The target was a hemerythrin-like metal-binding protein from Rhodopseudomonas: MTIVWKASYEIDNGIVDADHKAIIAGINEIRGLLDQEITSAKLIETIRELRALALAHFGREEQLQELLFFANQETHHLEHVQLIAELDQVIDGLSTIADTLPSAARFRLKGFFHRWILGHILTSDLEMQPYLSGAKSPTEGSEV

The starting binder was this nanobody, numbered, like the target, sequentially along its chain: EVQLVESGGGLVQAGGSLRLSCVASGITSNIINMAWYRQPPGNERDWVATIARSWSVYADSVKGRFTVSRDNAKNTLYLQMNSLEPEDTATYYCWDILRDIWGQGTLVTVSS

Predicted complex (target, then binder):
């Protein structure tokens, strides 16, 4: 099933949300490739592109979090590191496959990519919403 | 020195079409991960479209009317804009996502 953007995912209606939409589109591309016979090499190429976009996005998100004095900066950084490491683990596993992927592997990877970003978007990144609505500023931090 | 230069903007009547170009110079590798943004007069910069190596994604407001594409031989990003509406009036910017480089913008004015 294609991952569809929902209003409940909105954070800034700007660059963060645009990045998330582009990453979701990349995940949907990968999951579509997994619906058919696919070589490991072709899949790896697409996952590396997702990885590059995600890494750049995480860098921008972390810079924003620093500027906002976001309380959970350390936790988010560790989650970003883990998310990239998970993509690297998938790429490494795929590199050992010389031919097309077995159907069981394709099914498991579809589930993996579904969960890979949505958990982060729906839980950790939504914590940024109060900081971006203008409800909190560094000069107002005493109101915590 | 790496630069992005947009062109192709101008005045067009509602329902018309324009094709914007974004040429990258001073670069030794292909442009791959690119985006278009626009800034309507007096408003914030809005996302229009993103193109990656094998997928693209569009804002709901332009989906079906705009098409982003890339010509790697010319290091050029394109935005084909069809069925233009007055609400499409804005300065359009291209962005190289991984290099974090923005162009200077090209103005599109859609008259009713």
């Amino acid at each position: 099933m294609t991952i569809v953007w929902k209003a409940s995912y909105e954070i800034d209606n700007g660059i963060v949300d645009a990045d998330h939409k582009a990453i979701i589109a990349g995940i949907n591309e990968i999951r579509g490739l997994l619906d058919q016979e696919i070589t490991s090499a072709k899949l790896i190429e697409t996952i590396r592109e997702l990885r590059a976009l995600a890494l750049a996005h995480f860098g921008r998100e972390e810079q924003l979090q620093e500027l906002l004095f976001f309380a959970n900066q350390e936790t988010h950084h560790l989650e970003h590191v883990q998310l990239i490491a998970e993509l690297d683990q998938v790429i490494d596993g795929l590199s050992t496959i010389a031919d097309t992927l077995p159907s069981a592997a394709r099914f498991r990877l579809k589930g993996f990519f579904h969960r890979w970003i949505l958990g982060h978007i729906l839980t950790s990144d939504l914590e940024m919403q109060p900081y971006l609505s203008g409800a909190k500023s560094p000069t107002e931090g005493s109101e915590v | 020195e790496v630069q992005l230069v947009e062109s192709g903007g101008g005045l067009v009547q509602a329902g018309g079409s324009l094709r914007l170009s974004c040429v990258a110079s001073g670069i030794t590798s292909n442009i791959i991960n690119m985006a278009w943004y626009r800034q309507p007069p007096g408003n914030e910069r809005d996302w229009v479209a993103t193109i990656a190596r094998s997928w693209s994604v569009y804002a709901d407001s332009v989906k079906g009317r705009f098409t982003v594409s890339r010509d790697n031989a010319k290091n050029t990003l394109y935005l084909q804009m069809n069925s233009l509406e007055p609400e499409d009036t804005a300065t359009y910017y291209c962005w190289d996502i991984l290099r974090d480089i923005w162009g200077q913008g090209t103005l599109v004015t859609v008259s009713s």

Every structure and effect here was computed, by modelling complexes and comparing their interfaces, and none was measured.

The first design made two mutations in the binder, Val57→Leu in CDR2 and Trp95→Ser in CDR3. Val57 had rested on the target's Ala22 and Ala25, and Trp95 on its Ile15 and Arg60. With this pair, the binder was expected to bind far less tightly. No reliable complex emerged, so there were no new contacts to inspect. Either crowding at 57 or the loss of a large ring at 95 could have been responsible.

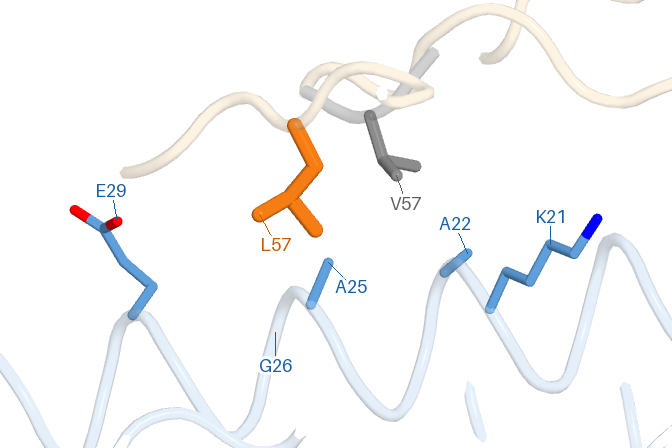
Val57→Leu beside target Lys21, Ala22, Ala25, Gly26 and Glu29, with the old side chain gray, the new one orange and the target's residues blue. In every panel, a dashed line is a polar contact in that particular model; the text counts only contacts that most of the models share.

Back on the starting sequence, the next design tried Val57→Asn alone, at that same contact with the target's Ala22 and Ala25. The mutation left the nanobody a much weaker binder in the prediction, with no dependable placement. Asparagine is close to valine in size but polar, and two alanine methyl groups probably offered its amide nothing in exchange for the water it would lose.

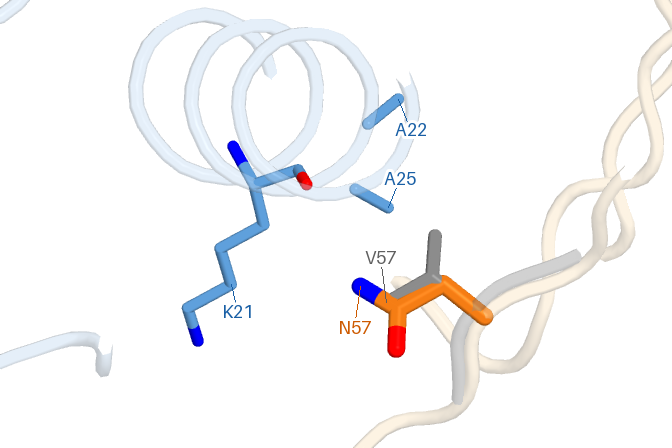
Val57→Asn, overlaid on the earlier pose, near target Lys21, Ala22 and Ala25.

Then came Thr50→Lys with Ser54→Arg, both in CDR2. Thr50 had sat against the target's Ala22, while Ser54 only grazed its Glu29 and Thr46. With these in place, predicted binding fell steeply, and the binder's position became uncertain. A long, charged lysine may have fitted poorly against Ala22, though the arginine's share could not be separated out.

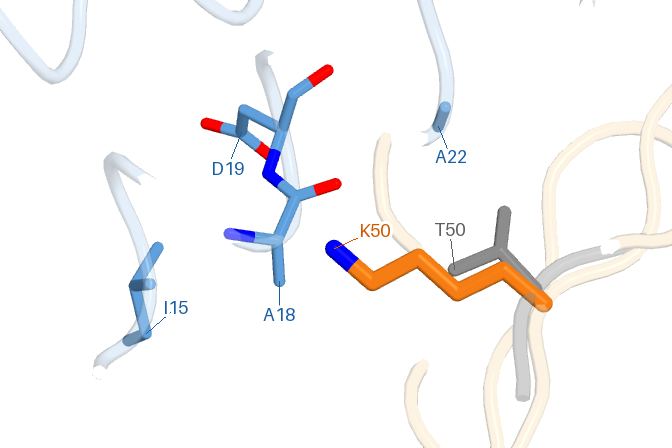
Thr50→Lys, overlaid on the earlier pose, near target Ile15, Ala18, Asp19 and Ala22.

Another CDR2 design combined Ser54→Asp with Trp55→Phe. While the serine brushed the target's Glu29 and Thr46, Trp55 hydrogen-bonded to the backbone of target Ala22 and lay across Ala25, Gly26, Glu29, Glu49, Leu50 and Leu53. After these mutations, the computed affinity was far lower, and no trustworthy complex formed. Chemistry suggested two suspects: phenylalanine lacks tryptophan's breadth and its ring NH, and aspartate brought negative charge toward target glutamates.

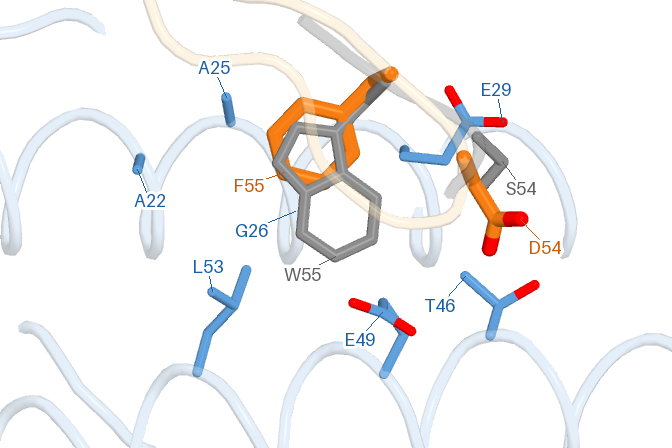
Trp55→Phe and Ser54→Asp, overlaid on the earlier pose, with target residues including Ala22, Glu29, Glu49 and Leu53.

Over in CDR3, Trp95→Leu was paired with Ile97→Lys. Trp95 had touched the target's Ile15 and Arg60, while Ile97 leaned on target Leu53 and hydrogen-bonded to Arg60 through its own backbone. In this variant, interaction with the target was predicted to be strongly disfavoured, and the binder had no settled position. Lysine near Arg60 might have caused charge repulsion, but the missing tryptophan was also a candidate.

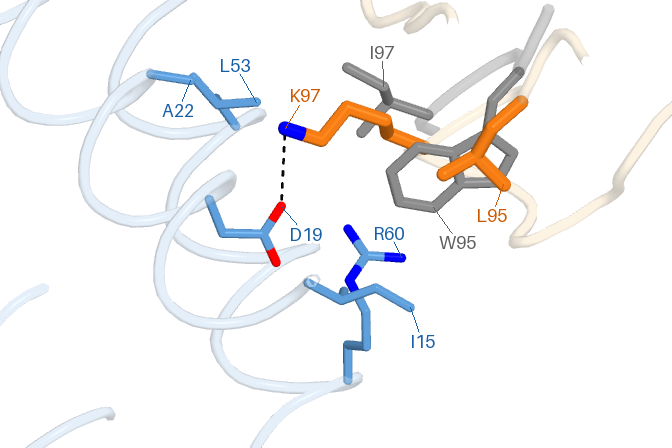
Ile97→Lys and Trp95→Leu with target Ile15, Asp19, Ala22, Leu53 and Arg60.

Ser54→Lys and Trp95→Asp followed, changing the light touch on the target's Glu29 and Thr46 and the ring against its Ile15 and Arg60. With both, the binder was expected to hold on far more weakly, and its contacts could not be modelled reliably. Putting a carboxylate beside the nonpolar Ile15 may have been costly, although the lysine could also have contributed. The starting sequence remained the best design so far.

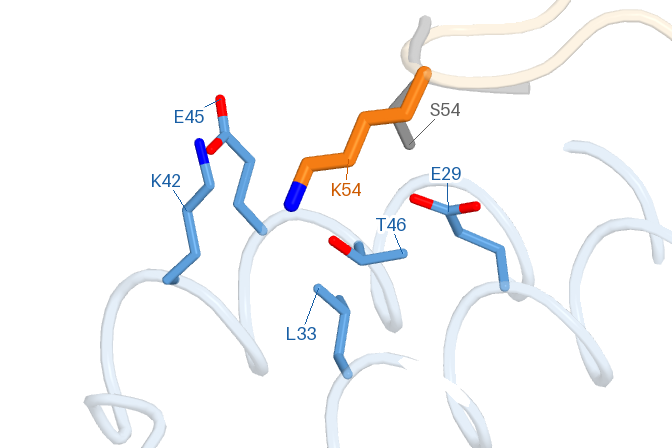
Ser54→Lys, overlaid on the earlier pose, near target Glu29, Leu33, Lys42, Glu45 and Thr46.

The next design joined Trp95→Leu to Ile97→Val, again altering the binder residues that met the target's Ile15, Leu53 and Arg60. The pair made the nanobody a stronger predicted binder. Leu95 only skimmed Ile15, and Val97 kept the backbone hydrogen bond to Arg60 while giving up Leu53, so the contacts did not explain the gain. Leucine was evidently acceptable at 95, which shifted suspicion toward Lys97 in the earlier pairing. Both mutations were carried forward in the new best design so far.

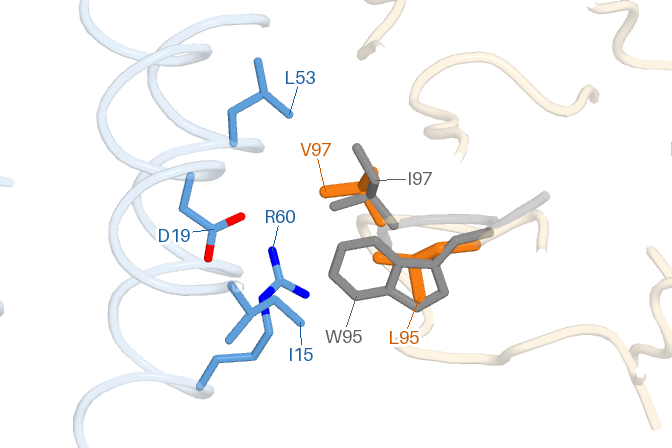
Ile97→Val and Trp95→Leu with target Ile15, Asp19, Leu53 and Arg60.

On that background, Thr50→Ser changed the binder residue lying against target Ala22. With serine in place, modelled binding dropped sharply, and no convincing arrangement was found. These side chains differ by just a methyl group. Taken with the lysine design, this suggested a close fit at Ala22 that threonine's small, branched shape satisfied.

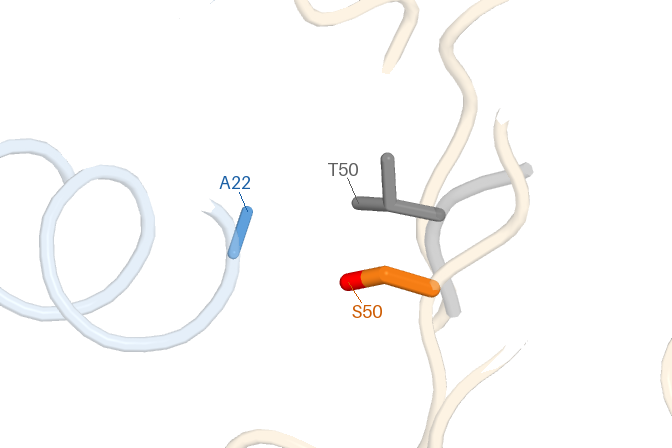
Thr50→Ser beside target Ala22.

Asp100→Glu lengthened a CDR3 side chain that lay against the target's Arg60 and formed a salt bridge with it. After this mutation, predicted affinity was lower than for the best design so far. Yet glutamate kept both interactions, and the binder's Arg53 even gained a backbone hydrogen bond to target Glu49. The contacts offered no explanation for the loss, and aspartate stayed.

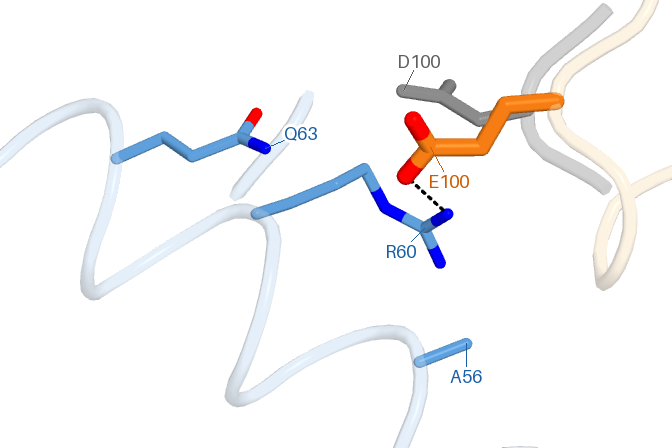
Asp100→Glu with target Ala56, Arg60 and Gln63.

In CDR2, Arg53→Asn replaced a residue that touched the target's Glu45 and Glu49 and made a salt bridge to the latter. Under this variant, the computed interaction was essentially unaffected. Asn53 stayed against Glu49 and hydrogen-bonded to it through both backbone and side chain. Those neutral bonds seemed to make up for the salt bridge, implying that positive charge was dispensable here. The mutation was not kept.

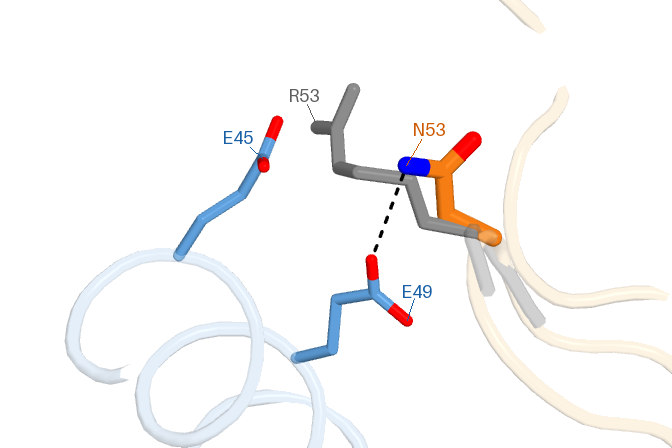
Arg53→Asn with target Glu45 and Glu49.

Next door, Ala52→Ser added a hydroxyl to a binder residue resting on target Glu49. With serine there, the binder was expected to bind about as tightly as before. Ser52 made the same contact and no new hydrogen bond, so the hydroxyl apparently found room but little to do. Alanine was retained.

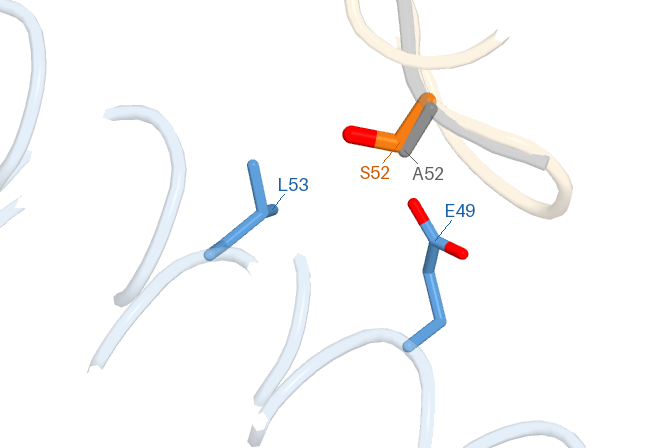
The binder's Ala52→Ser with target Glu49 and Leu53.

Leu98→Phe took us back to CDR3, where leucine sat on the target's own Ala52 and Leu53. The mutation left a far weaker predicted binder, one that could not be placed with confidence. Both side chains are hydrophobic, so the likely trouble was shape: a broad, rigid ring may not have fitted against this stretch of helix.

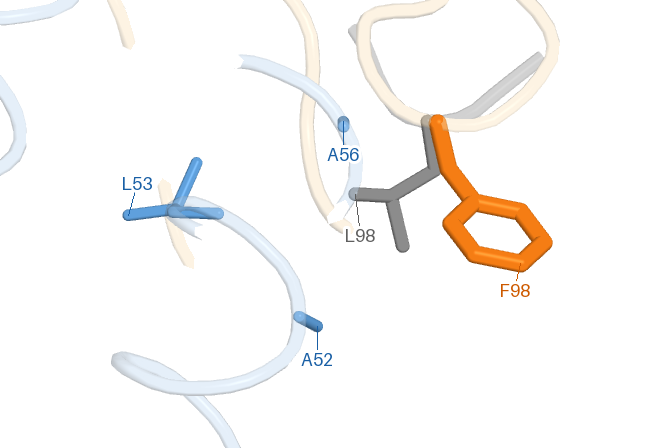
Leu98→Phe with target Ala52, Leu53 and Ala56.

Leu98→Met put a flexible, unbranched chain at that same contact with target Ala52 and Leu53. With methionine in place, predicted binding fell, though less than with phenylalanine. Met98 still touched Ala52, but it exchanged Leu53 for the target's Ala56. The two replacements together suggested that leucine's compact branching suited this patch, and leucine stayed.

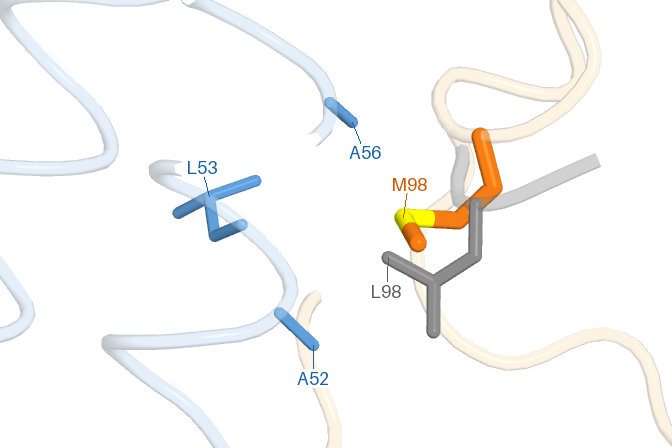
Leu98→Met with target Ala52, Leu53 and Ala56.

In CDR1, Asn33→Ile replaced a residue that hydrogen-bonded to the target's Glu49 and pressed on its Leu53. After this mutation, the modelled affinity was far higher. Ile33 lost the hydrogen bond but remained against Leu53. Meanwhile the binder's Ile32 came into contact with Glu49, and its Trp55 and Leu98 no longer rested on Leu53. Most plausibly, a hydrophobic partner suited that leucine well enough to outweigh the lost bond. This became the best design so far.

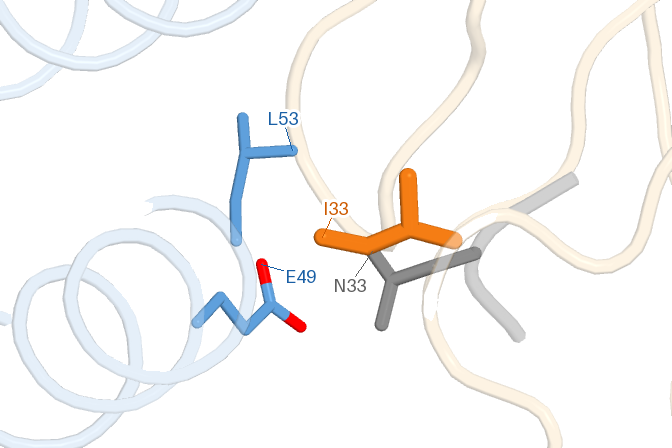
Asn33→Ile with target Glu49 and Leu53.

To that design were added Thr28→Gly in CDR1 and Ser56→Thr in CDR2. Thr28 had no lasting contact with the target, and Ser56 just brushed target Ala25. In this variant, interaction was predicted to be favoured. Neither new residue touched the target consistently, but the binder's Ser54 gained backbone and side-chain hydrogen bonds to target Glu49, while Ile32 lost its contact there. The benefit may have come indirectly, through loop shape, and neither mutation could be credited alone. Both were carried forward.

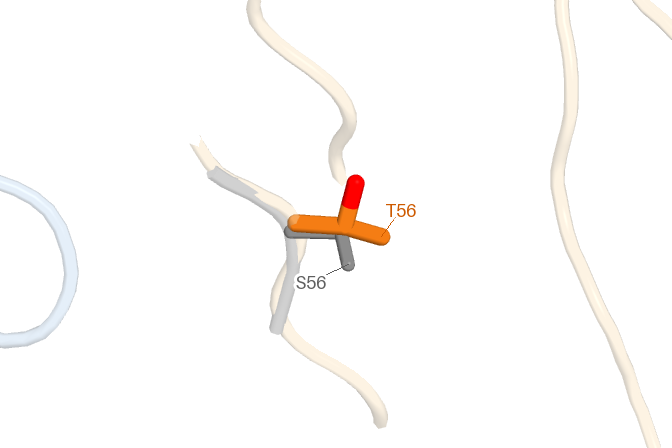
Ser56→Thr, with no target residue near enough to be drawn.

Arg53→Lys and Val57→Met were then tried together. At this stage the binder's Arg53 lay against target Glu49 and hydrogen-bonded to it through the backbone, and Val57 still covered target Ala22 and Ala25. With this pair, the binder was expected to bind much less tightly than the best design so far, and no credible complex emerged. Since asparagine had been tolerated at 53, methionine was the likelier cause, perhaps being too long for a site suited to valine.

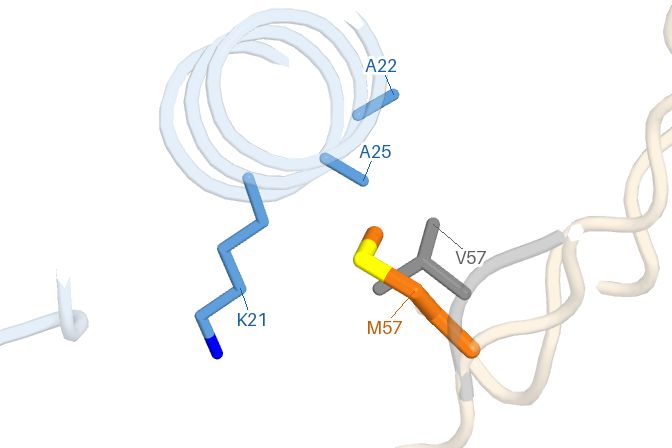
Val57→Met with target Lys21, Ala22 and Ala25.

Two familiar binder mutations returned as a pair, Ala52→Ser and Asp100→Glu. The alanine now only grazed target Glu49, while the aspartate still lay against target Arg60 in a salt bridge. The pair left the nanobody about as good a binder in the prediction. Both new residues kept those contacts, although the binder's Tyr37 lost touch with target Ile15. Why glutamate's earlier cost did not reappear was unclear, since both the serine and the background differed. Neither mutation was adopted.

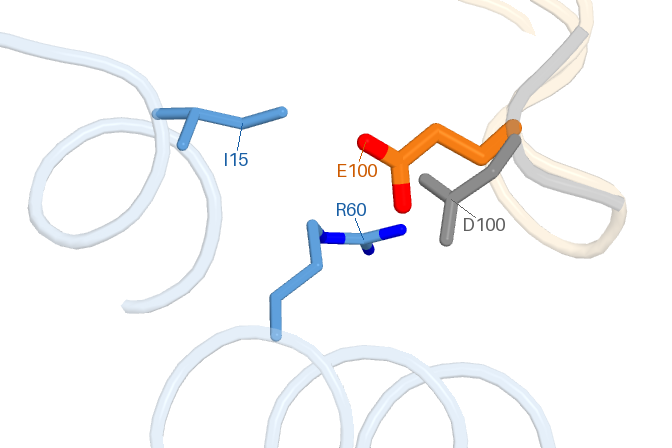
Asp100→Glu with target Ile15 and Arg60.

Thr50→Arg revisited the binder's contact with target Ala22. With arginine in place, computed binding fell a long way, leaving no reliable pose. Arginine is much longer than threonine and charged, whereas serine had been smaller, so both results fitted the idea of a site with narrow requirements for size and shape.

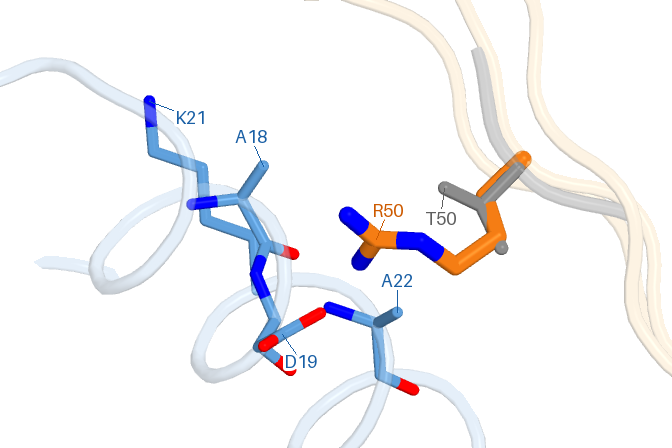
Thr50→Arg, overlaid on the earlier pose, near target Ala18, Asp19, Lys21 and Ala22.

The best design overall therefore carried Thr28→Gly, Asn33→Ile, Ser56→Thr, Trp95→Leu and Ile97→Val. It was predicted to bind far more strongly than the starting nanobody, through a confidently modelled interface on the target's helices.

Its sequence was: EVQLVESGGGLVQAGGSLRLSCVASGIGSNIIIMAWYRQPPGNERDWVATIARSWTVYADSVKGRFTVSRDNAKNTLYLQMNSLEPEDTATYYCLDVLRDIWGQGTLVTVSS

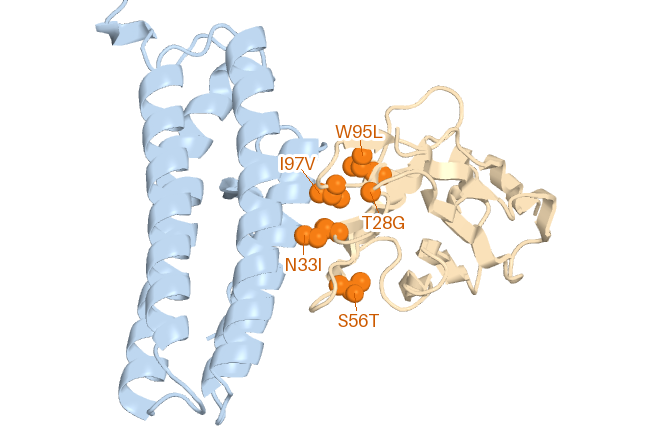
The whole final complex, with the target pale blue, the binder pale orange and the side chains that differ from the start as orange spheres.

So what did this target want from a binder? The predictions favoured closely fitted side chains over its nonpolar helical surface. Thr50 and Val57, both small and branched, covered target Ala22 and Ala25. Trp55 spread a broad ring between the helices and hydrogen-bonded to the backbone of Ala22. Ile33, the clearest single gain, gave target Leu53 a hydrophobic partner, and Leu98 sat on target Ala52. In the framework, aromatic Tyr37 met target Ile15 and Trp47 met Ala18 and Lys21, though neither was varied.

Around that core, the predictions favoured polar partners for two target charges. Glu49 took hydrogen bonds from binder positions 53 and 54, with no apparent need for a positive charge at 53. Arg60 took a salt bridge from Asp100 and a hydrogen bond from the backbone of Val97, and modest aliphatic residues did well together at 95 and 97.

The predictions argued against shrinking or enlarging Thr50, making Val57 polar, or trading Leu98 for a ring or an unbranched chain. Less certainly, because those mutations came in pairs, they also argued against a longer residue at 57, the loss of Trp55, and charges at 54, 95 or 97.